Substitutions in a nanobody against a DUF1488 protein

The target was a DUF1488 domain-containing protein from Gammaproteobacteria.

Target sequence: MGKHITFTGKNAWDATTNSMEFQVKIDGARTRCLISREALEDHFGADREKTVDQAFNDNRSEIERVATNIINKGLVNASGEYLIRSSNI

Starting nanobody, numbered sequentially along its chain: EVQLQASGGGLVQAGGSLRLSCAASRSILDVPSGGWYRQAPGKQRELVASIREDGQTFYPDSVKGRFAISRDNAENTVYLQMNSLKPEDTAVYYCNTRAWFSGQFWGQGTQVTVSS

Here is the predicted structure of the unmutated complex.
Amino acid sequence: MGKHITFTGKNAWDATTNSMEFQVKIDGARTRCLISREALEDHFGADREKTVDQAFNDNRSEIERVATNIINKGLVNASGEYLIRSSNI
Amino acid sequence: EVQLQASGGGLVQAGGSLRLSCAASRSILDVPSGGWYRQAPGKQRELVASIREDGQTFYPDSVKGRFAISRDNAENTVYLQMNSLKPEDTAVYYCNTRAWFSGQFWGQGTQVTVSS
Repeated sequence: MGKHITFTGKNAWDATTNSMEFQVKIDGARTRCLISREALEDHFGADREKTVDQAFNDNRSEIERVATNIINKGLVNASGEYLIRSSNI
Repeated sequence: EVQLQASGGGLVQAGGSLRLSCAASRSILDVPSGGWYRQAPGKQRELVASIREDGQTFYPDSVKGRFAISRDNAENTVYLQMNSLKPEDTAVYYCNTRAWFSGQFWGQGTQVTVSS
């Protein structure tokens, strides 16, 4: 059966992981997603004319689509989080 | 800001057990996930257990079946039960937590030494 996946729209930069943290509900449970700075730079224009915030916000729909694919494939990391790296895009 | 204190380490014979505790300065309910990491001399810090807000737990193959993470919200504490200990489990063990949109917080480590 498919998971019930709803993104909450909440996000914030996390300097300790050098990633944008964003929140998803999976079957009602709040779960952490991350997209790396490298992925934002490589695929979404962060590093030239866009900040990481701009790159994320301008491409939120596509980033959420990538996260959904990772979630549906069960590609959770050892910390119980879903991480988007350049290799996932 | 969350302050974490790890305790419960010590010297134990191979095959023995230890229970580590990680006490938080504020309610664990405000901290959506927790984890235990270890670092042996000359090695990188590695995750050995994690627990999500929904209670789901995760373990690497090296400790699966031997280690169990749990949470006591009333005591504001996360535990690591370590069974069937091996000399290669010798390390400094650290607990951490990740609050929503506030980054990671680390405790001071506790030494675990497993003799053969």

All structures and binding outcomes here were computed predictions, plausible but never measured.

The first mutant combined L29S, D30N and G34K in CDR1, where none of the three original residues steadily touched the target. This form was predicted to perform better than the starting design and was carried forward. Binder Asn30 grazed target Arg30, while binder Arg52, Phe58 and Phe101 gained packing against target Thr31, Ser79 and Phe22, respectively. The benefit may have been indirect, and no single substitution could be credited.

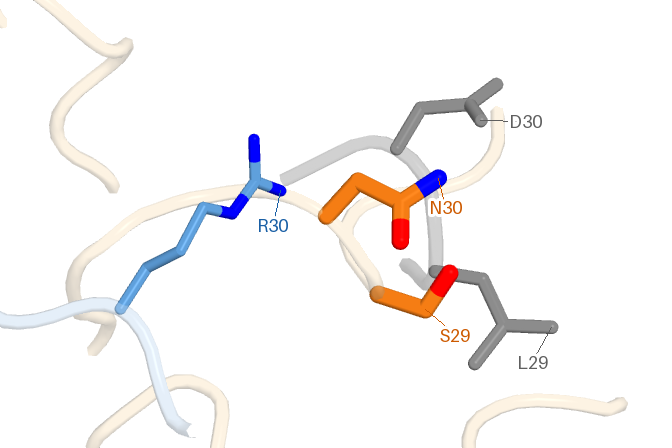
D30N and L29S near target Arg30, with the old binder overlaid on the new pose (old side chains gray, new orange, target blue). Each close-up shows one of several predicted models, with close polar atoms joined by dashes; a bond that most other predictions lack is treated as absent in the text.

The next mutant paired V31I, at a CDR1 position without steady contact, with S102T in CDR3, where serine brushed target Glu21. The pair was predicted to weaken binding greatly and was dropped. Neither new residue held a contact, and binder Phe58 and Phe101 lost some packing, which new polar contacts from CDR3 apparently did not offset.

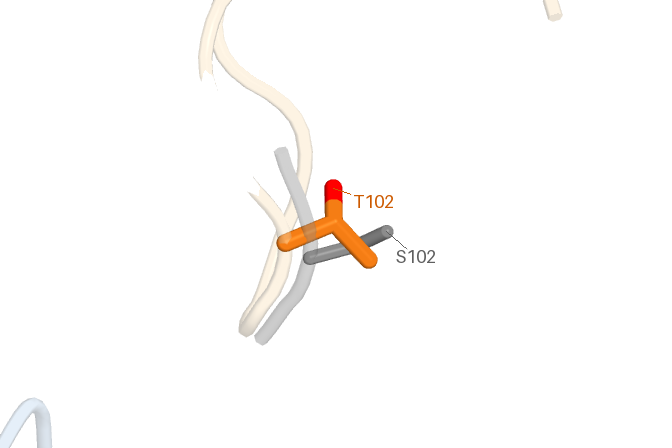
S102T, with no target residue close enough to draw.

S29F, R52L and S102T came next. Binder Arg52, in CDR2, had lain against target Thr31 and Gly80 and hydrogen-bonded to the Gly80 backbone. This mutant was modelled as binding far more loosely and was set aside. Leu52 only skimmed target Ser79 and Gly80, and Phe29 and Thr102 found no partner. Binder Phe58 and Phe101 again lost packing, a possible cause.

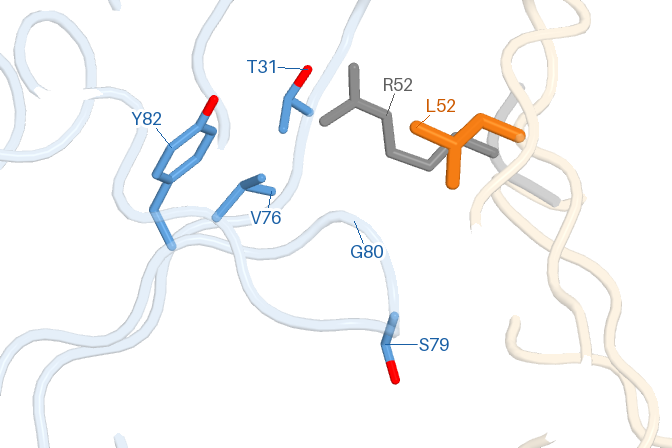
R52L among target Thr31, Val76, Ser79, Gly80 and Tyr82.

F58T, R98S and F101V were then combined. Binder Phe58 had covered target loop residues Val76 and Ala78 to Gly80. Binder Arg98 had formed a salt bridge with target Asp14 and leaned on target Arg32, while binder Phe101 spanned target Lys10 to Ala12 and Glu21 to Gln23. Swapped into the best design so far, these substitutions severely impaired predicted binding. No reliable complex emerged, plausibly because smaller side chains covered too little surface.

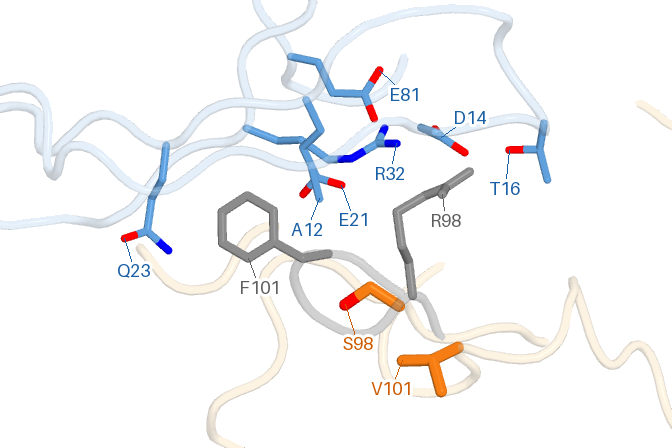
F101V and R98S on the earlier pose, near target Ala12, Asp14, Glu21 and Arg32.

F58Y, R98I and F101H replaced the same two packing rings and salt-bridging arginine. As a result, computed affinity fell sharply. The binder again had no dependable placement. More polar rings may have suited these surfaces poorly, but losing the arginine could equally have been responsible.

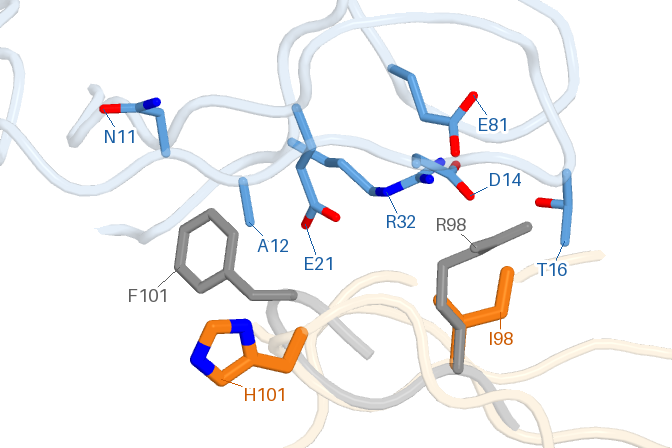
F101H and R98I on the earlier pose, near target Asn11, Asp14, Glu21 and Arg32.

R52L and S102T returned, at the positions beside target Gly80 and Glu21, now with A99L, whose alanine had no steady contact. The predicted affinity exceeded that of the best design so far, and all three were kept. Leu52 rested on target Gly80, Leu99 and Thr102 held no contact, and binder Glu53 regained packing against target Arg30. The arginine's hydrogen bond was evidently dispensable. The earlier mutant sharing R52L and S102T had therefore probably suffered from carrying Phe29 or lacking Leu99.

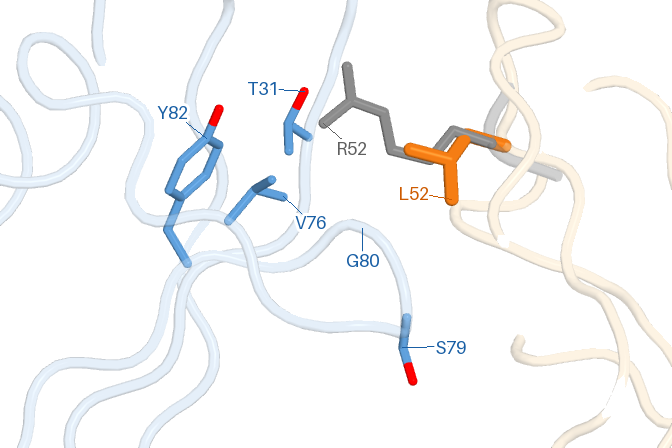
R52L beside target Thr31, Val76, Ser79, Gly80 and Tyr82.

D54S, Q56A and T57K altered three CDR2 residues, of which only Asp54 touched the target, at Ala29. This form was predicted to perform on a par with the best design so far and was not adopted. Ser54 kept just a faint contact with target Ala29, and Ala56 and Lys57 made none, suggesting a fairly tolerant stretch.

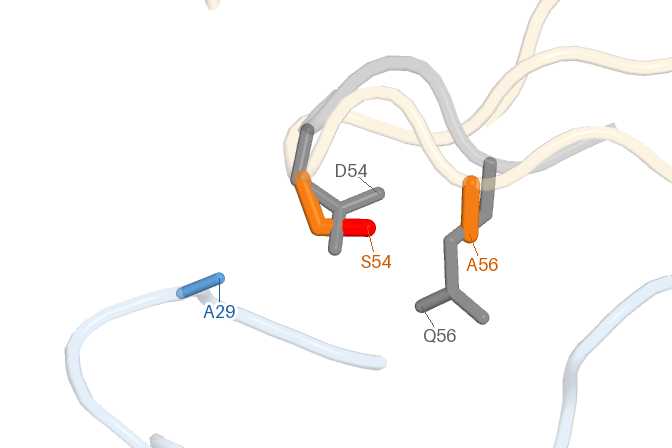
D54S and Q56A with target Ala29.

L52S, E53Q and W100E followed. Binder Leu52 had touched target Gly80, binder Glu53 had paired with the positive charge of target Arg30, and binder Trp100 had lain across target Gln23 and Arg30 to Arg32. The combination was predicted to weaken binding greatly. It gave no trustworthy complex. Glutamate near the target's arginines apparently could not compensate for losing a broad ring, a salt bridge and the leucine together.

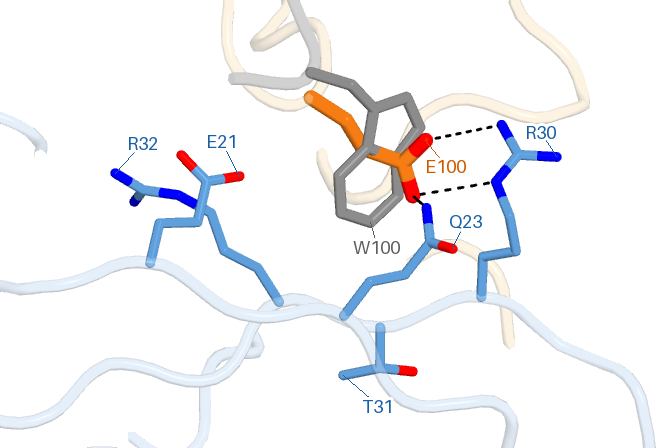
W100E with target Glu21, Gln23, Arg30, Thr31 and Arg32.

N30R, D54F and F101V changed residues that met target Arg30, Ala29 and the patch around Ala12 and Glu21, respectively. The mutant was expected to bind far more loosely. No convincing arrangement was found. Valine's short reach, added bulk at binder position 54, or repulsion between the new arginine and target Arg30 could each have contributed.

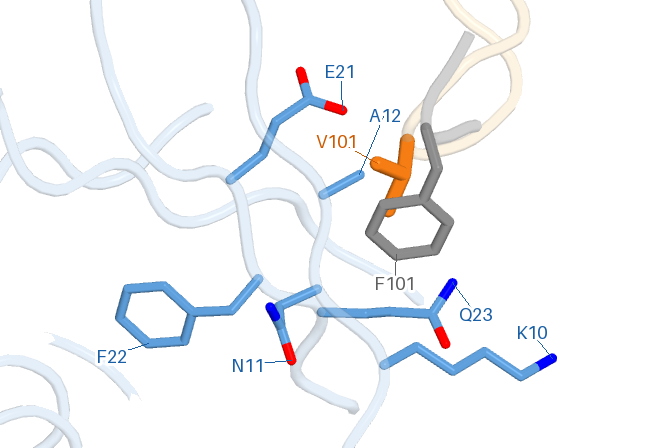
F101V with target Lys10 to Ala12 and Glu21 to Gln23.

L52I, E53W and F101I replaced the binder's partners for target Gly80, Arg30 and that same patch. Introduced into the best design so far, they badly impaired modelled binding. The binder shifted, with Ile52 on the target's Val76 to Gly80 loop and Trp53 against target Ile26, Ala29, Gly80 and Tyr82. Ile101 reached only target Ala12 and Glu21. The new hydrophobic contacts seemingly did not repay the lost salt bridge and phenylalanine packing.

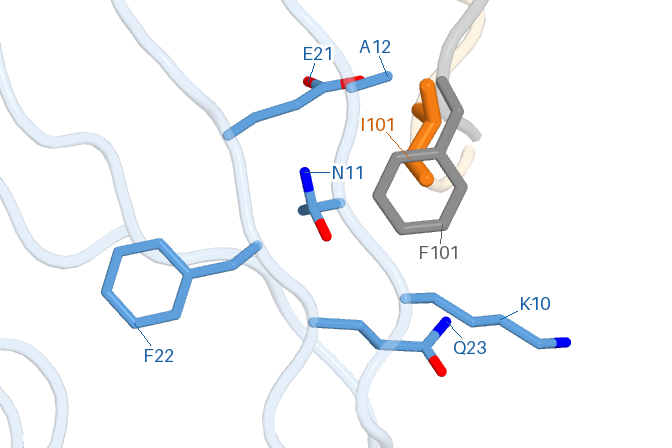
F101I beside target Lys10 to Ala12 and Glu21 to Gln23.

S50T, L52G and F58W all faced that target loop, where binder Ser50 had lightly touched Ala78 and Ser79 alongside the binder's Leu52 and Phe58. With these substitutions, predicted affinity dropped steeply. Thr50 settled against target Ser79, but Gly52 lost contact and Trp58 retained only target Ala78 and Gly80. The larger ring may have fitted less well, and glycine may have loosened CDR2.

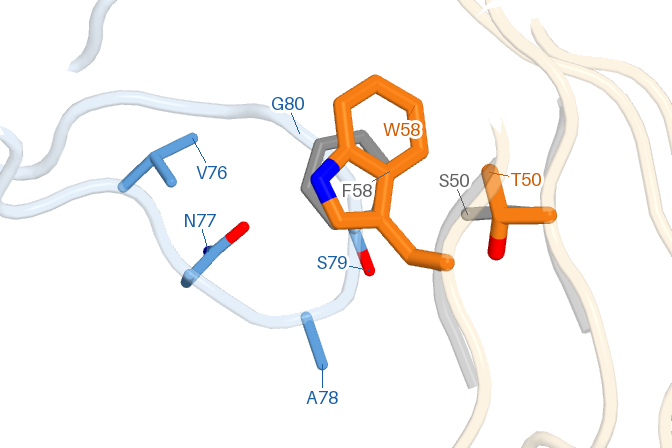
F58W and S50T with target Val76 to Gly80.

D54N, F58G and F101I changed the residue on target Ala29 and both interface phenylalanines. Their computed affinity trailed far behind that of the best design so far. The binder could not be placed reliably, probably because glycine and isoleucine could not reproduce two flat packing surfaces.

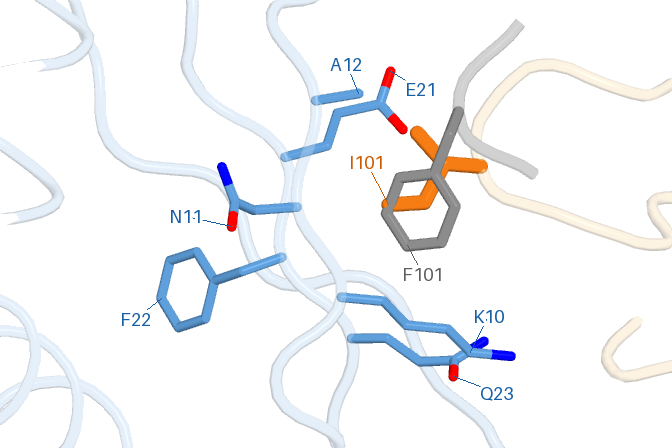
F101I near target Lys10 to Ala12 and Glu21 to Gln23.

L52Y, R98Y and F101N replaced residues whose target contacts included Gly80, Asp14 and Glu21, respectively. This form was predicted to perform far worse. It docked differently, with Tyr52 hydrogen-bonding to target Asp14 and Thr16, Tyr98 against target Trp13, and Asn101 bonding to the backbone of target Gly9 and Asn11. These contacts likely reflected the loss of the original fit.

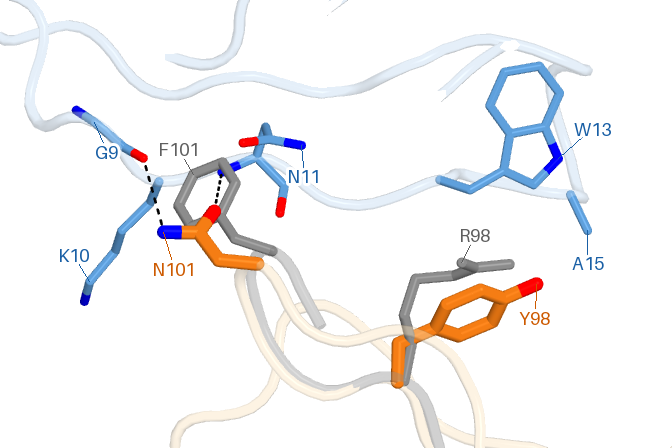
F101N and R98Y near target Gly9, Asn11 and Trp13, with the old binder overlaid on the new pose.

S50E and R98F changed the serine beside target Ala78 and Ser79 and the arginine bridging to target Asp14. The pair was predicted to weaken binding severely. No credible complex formed. Phenylalanine could not pair with an acid, and glutamate may have been too long or too charged for the space beside the target loop.

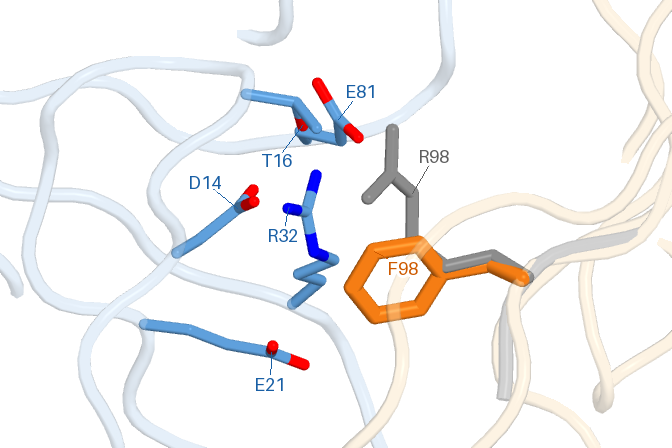
R98F on the earlier pose, near target Asp14, Arg32 and Glu81.

Next came P32S and Q104E. Binder Pro32 had rested against target Arg32, while binder Gln104 had no steady partner. This mutant was modelled as binding more tightly and became the best design so far. Ser32 held no contact and Glu104 only grazed target Thr16. Elsewhere, binder Ser50 hydrogen-bonded to the backbone of target Ser79 and binder Leu47 returned to target Ala78, although the salt bridge to target Asp14 disappeared. Better seating on the target loop may explain the gain.

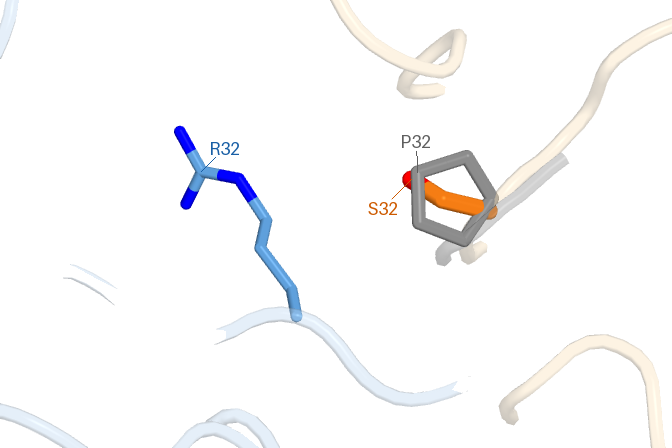
P32S beside target Arg32.

E53G and F101W replaced the salt-bridge partner of target Arg30 and the ring over target Ala12 and Glu21. Placed in the best design so far, they greatly impaired predicted binding. The model found no reliable docking. Tryptophan may have been too large, though its effect could not be separated from the lost charge pair.

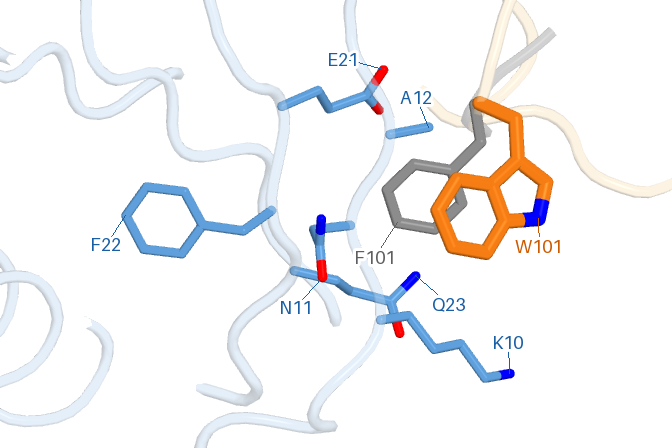
F101W on the earlier pose, with target Lys10 to Ala12 and Glu21 to Gln23.

L52R, D54L and Y59Q changed residues touching target Gly80, Ala29 and, faintly, Ala78. As a result, expected affinity decreased. Leu54 still met target Ala29, but Gln59 made no contact, and the restored Arg52 merely brushed target Thr31. Binder Leu47 and Ser50 also lost their hold on the target loop, a likely reason for the decline.

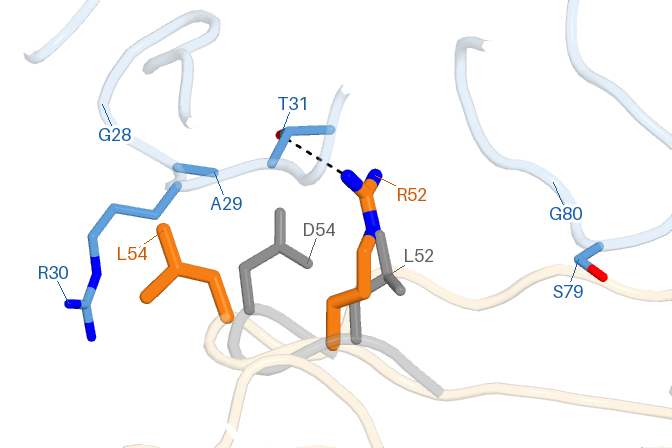
D54L and L52R with target Ala29, Thr31, Ser79 and Gly80.

S50N, F58L and Y59F altered the serine bonded to target Ser79, the ring covering that loop and the tyrosine skimming target Ala78. The predicted affinity fell far short of that of the best design so far. Asn50 kept the hydrogen bond without the packing, Leu58 reached only target Ala78 and Ser79, and Phe59 had no steady contact. Thinner coverage of the loop was the probable cost.

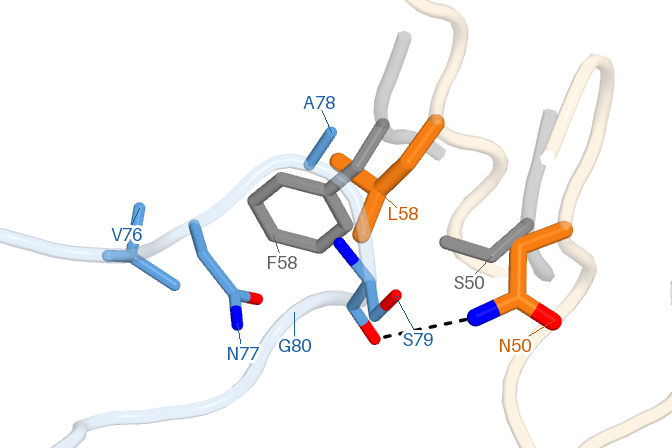
F58L and S50N with target Val76 to Gly80.

The best design overall carried L29S, D30N, P32S, G34K, R52L, A99L, S102T and Q104E. It was predicted to bind far better than the starting nanobody, with a confidently modelled interface.

Final sequence: EVQLQASGGGLVQAGGSLRLSCAASRSISNVSSKGWYRQAPGKQRELVASILEDGQTFYPDSVKGRFAISRDNAENTVYLQMNSLKPEDTAVYYCNTRLWFTGEFWGQGTQVTVSS

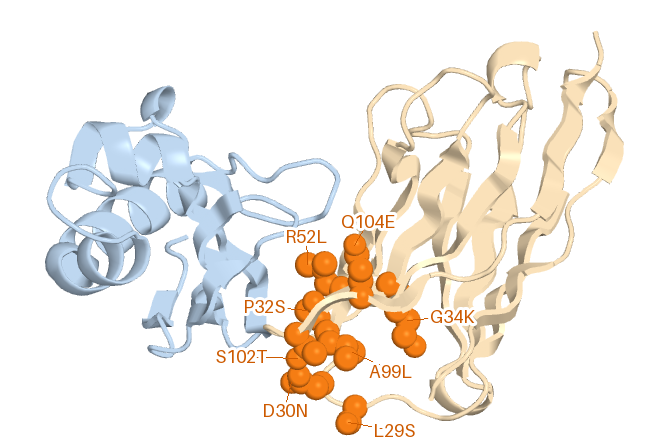
The final complex, with the target pale blue, the binder pale orange and substituted side chains as orange spheres.

The predictions favored a binder built around three aromatic residues: Phe58 on the target's Val76 to Gly80 loop, Trp100 across target Gln23 and Arg30 to Arg32, and Phe101 over the target strands around Ala12 and Glu21. In support, they favored Glu53 opposite target Arg30, a small hydrogen-bonding Ser50 with Leu47 and Leu52 along the target loop, and Arg98 against target Arg32 despite the shared charge. Every mutant that replaced one of the three rings, even with another aromatic, or changed binder Ser50, Glu53 or Arg98 was predicted to bind far worse. Such substitutions looked best avoided, although none was tested alone. The predicted gains came from combinations that kept this core and mostly changed residues with little direct target contact.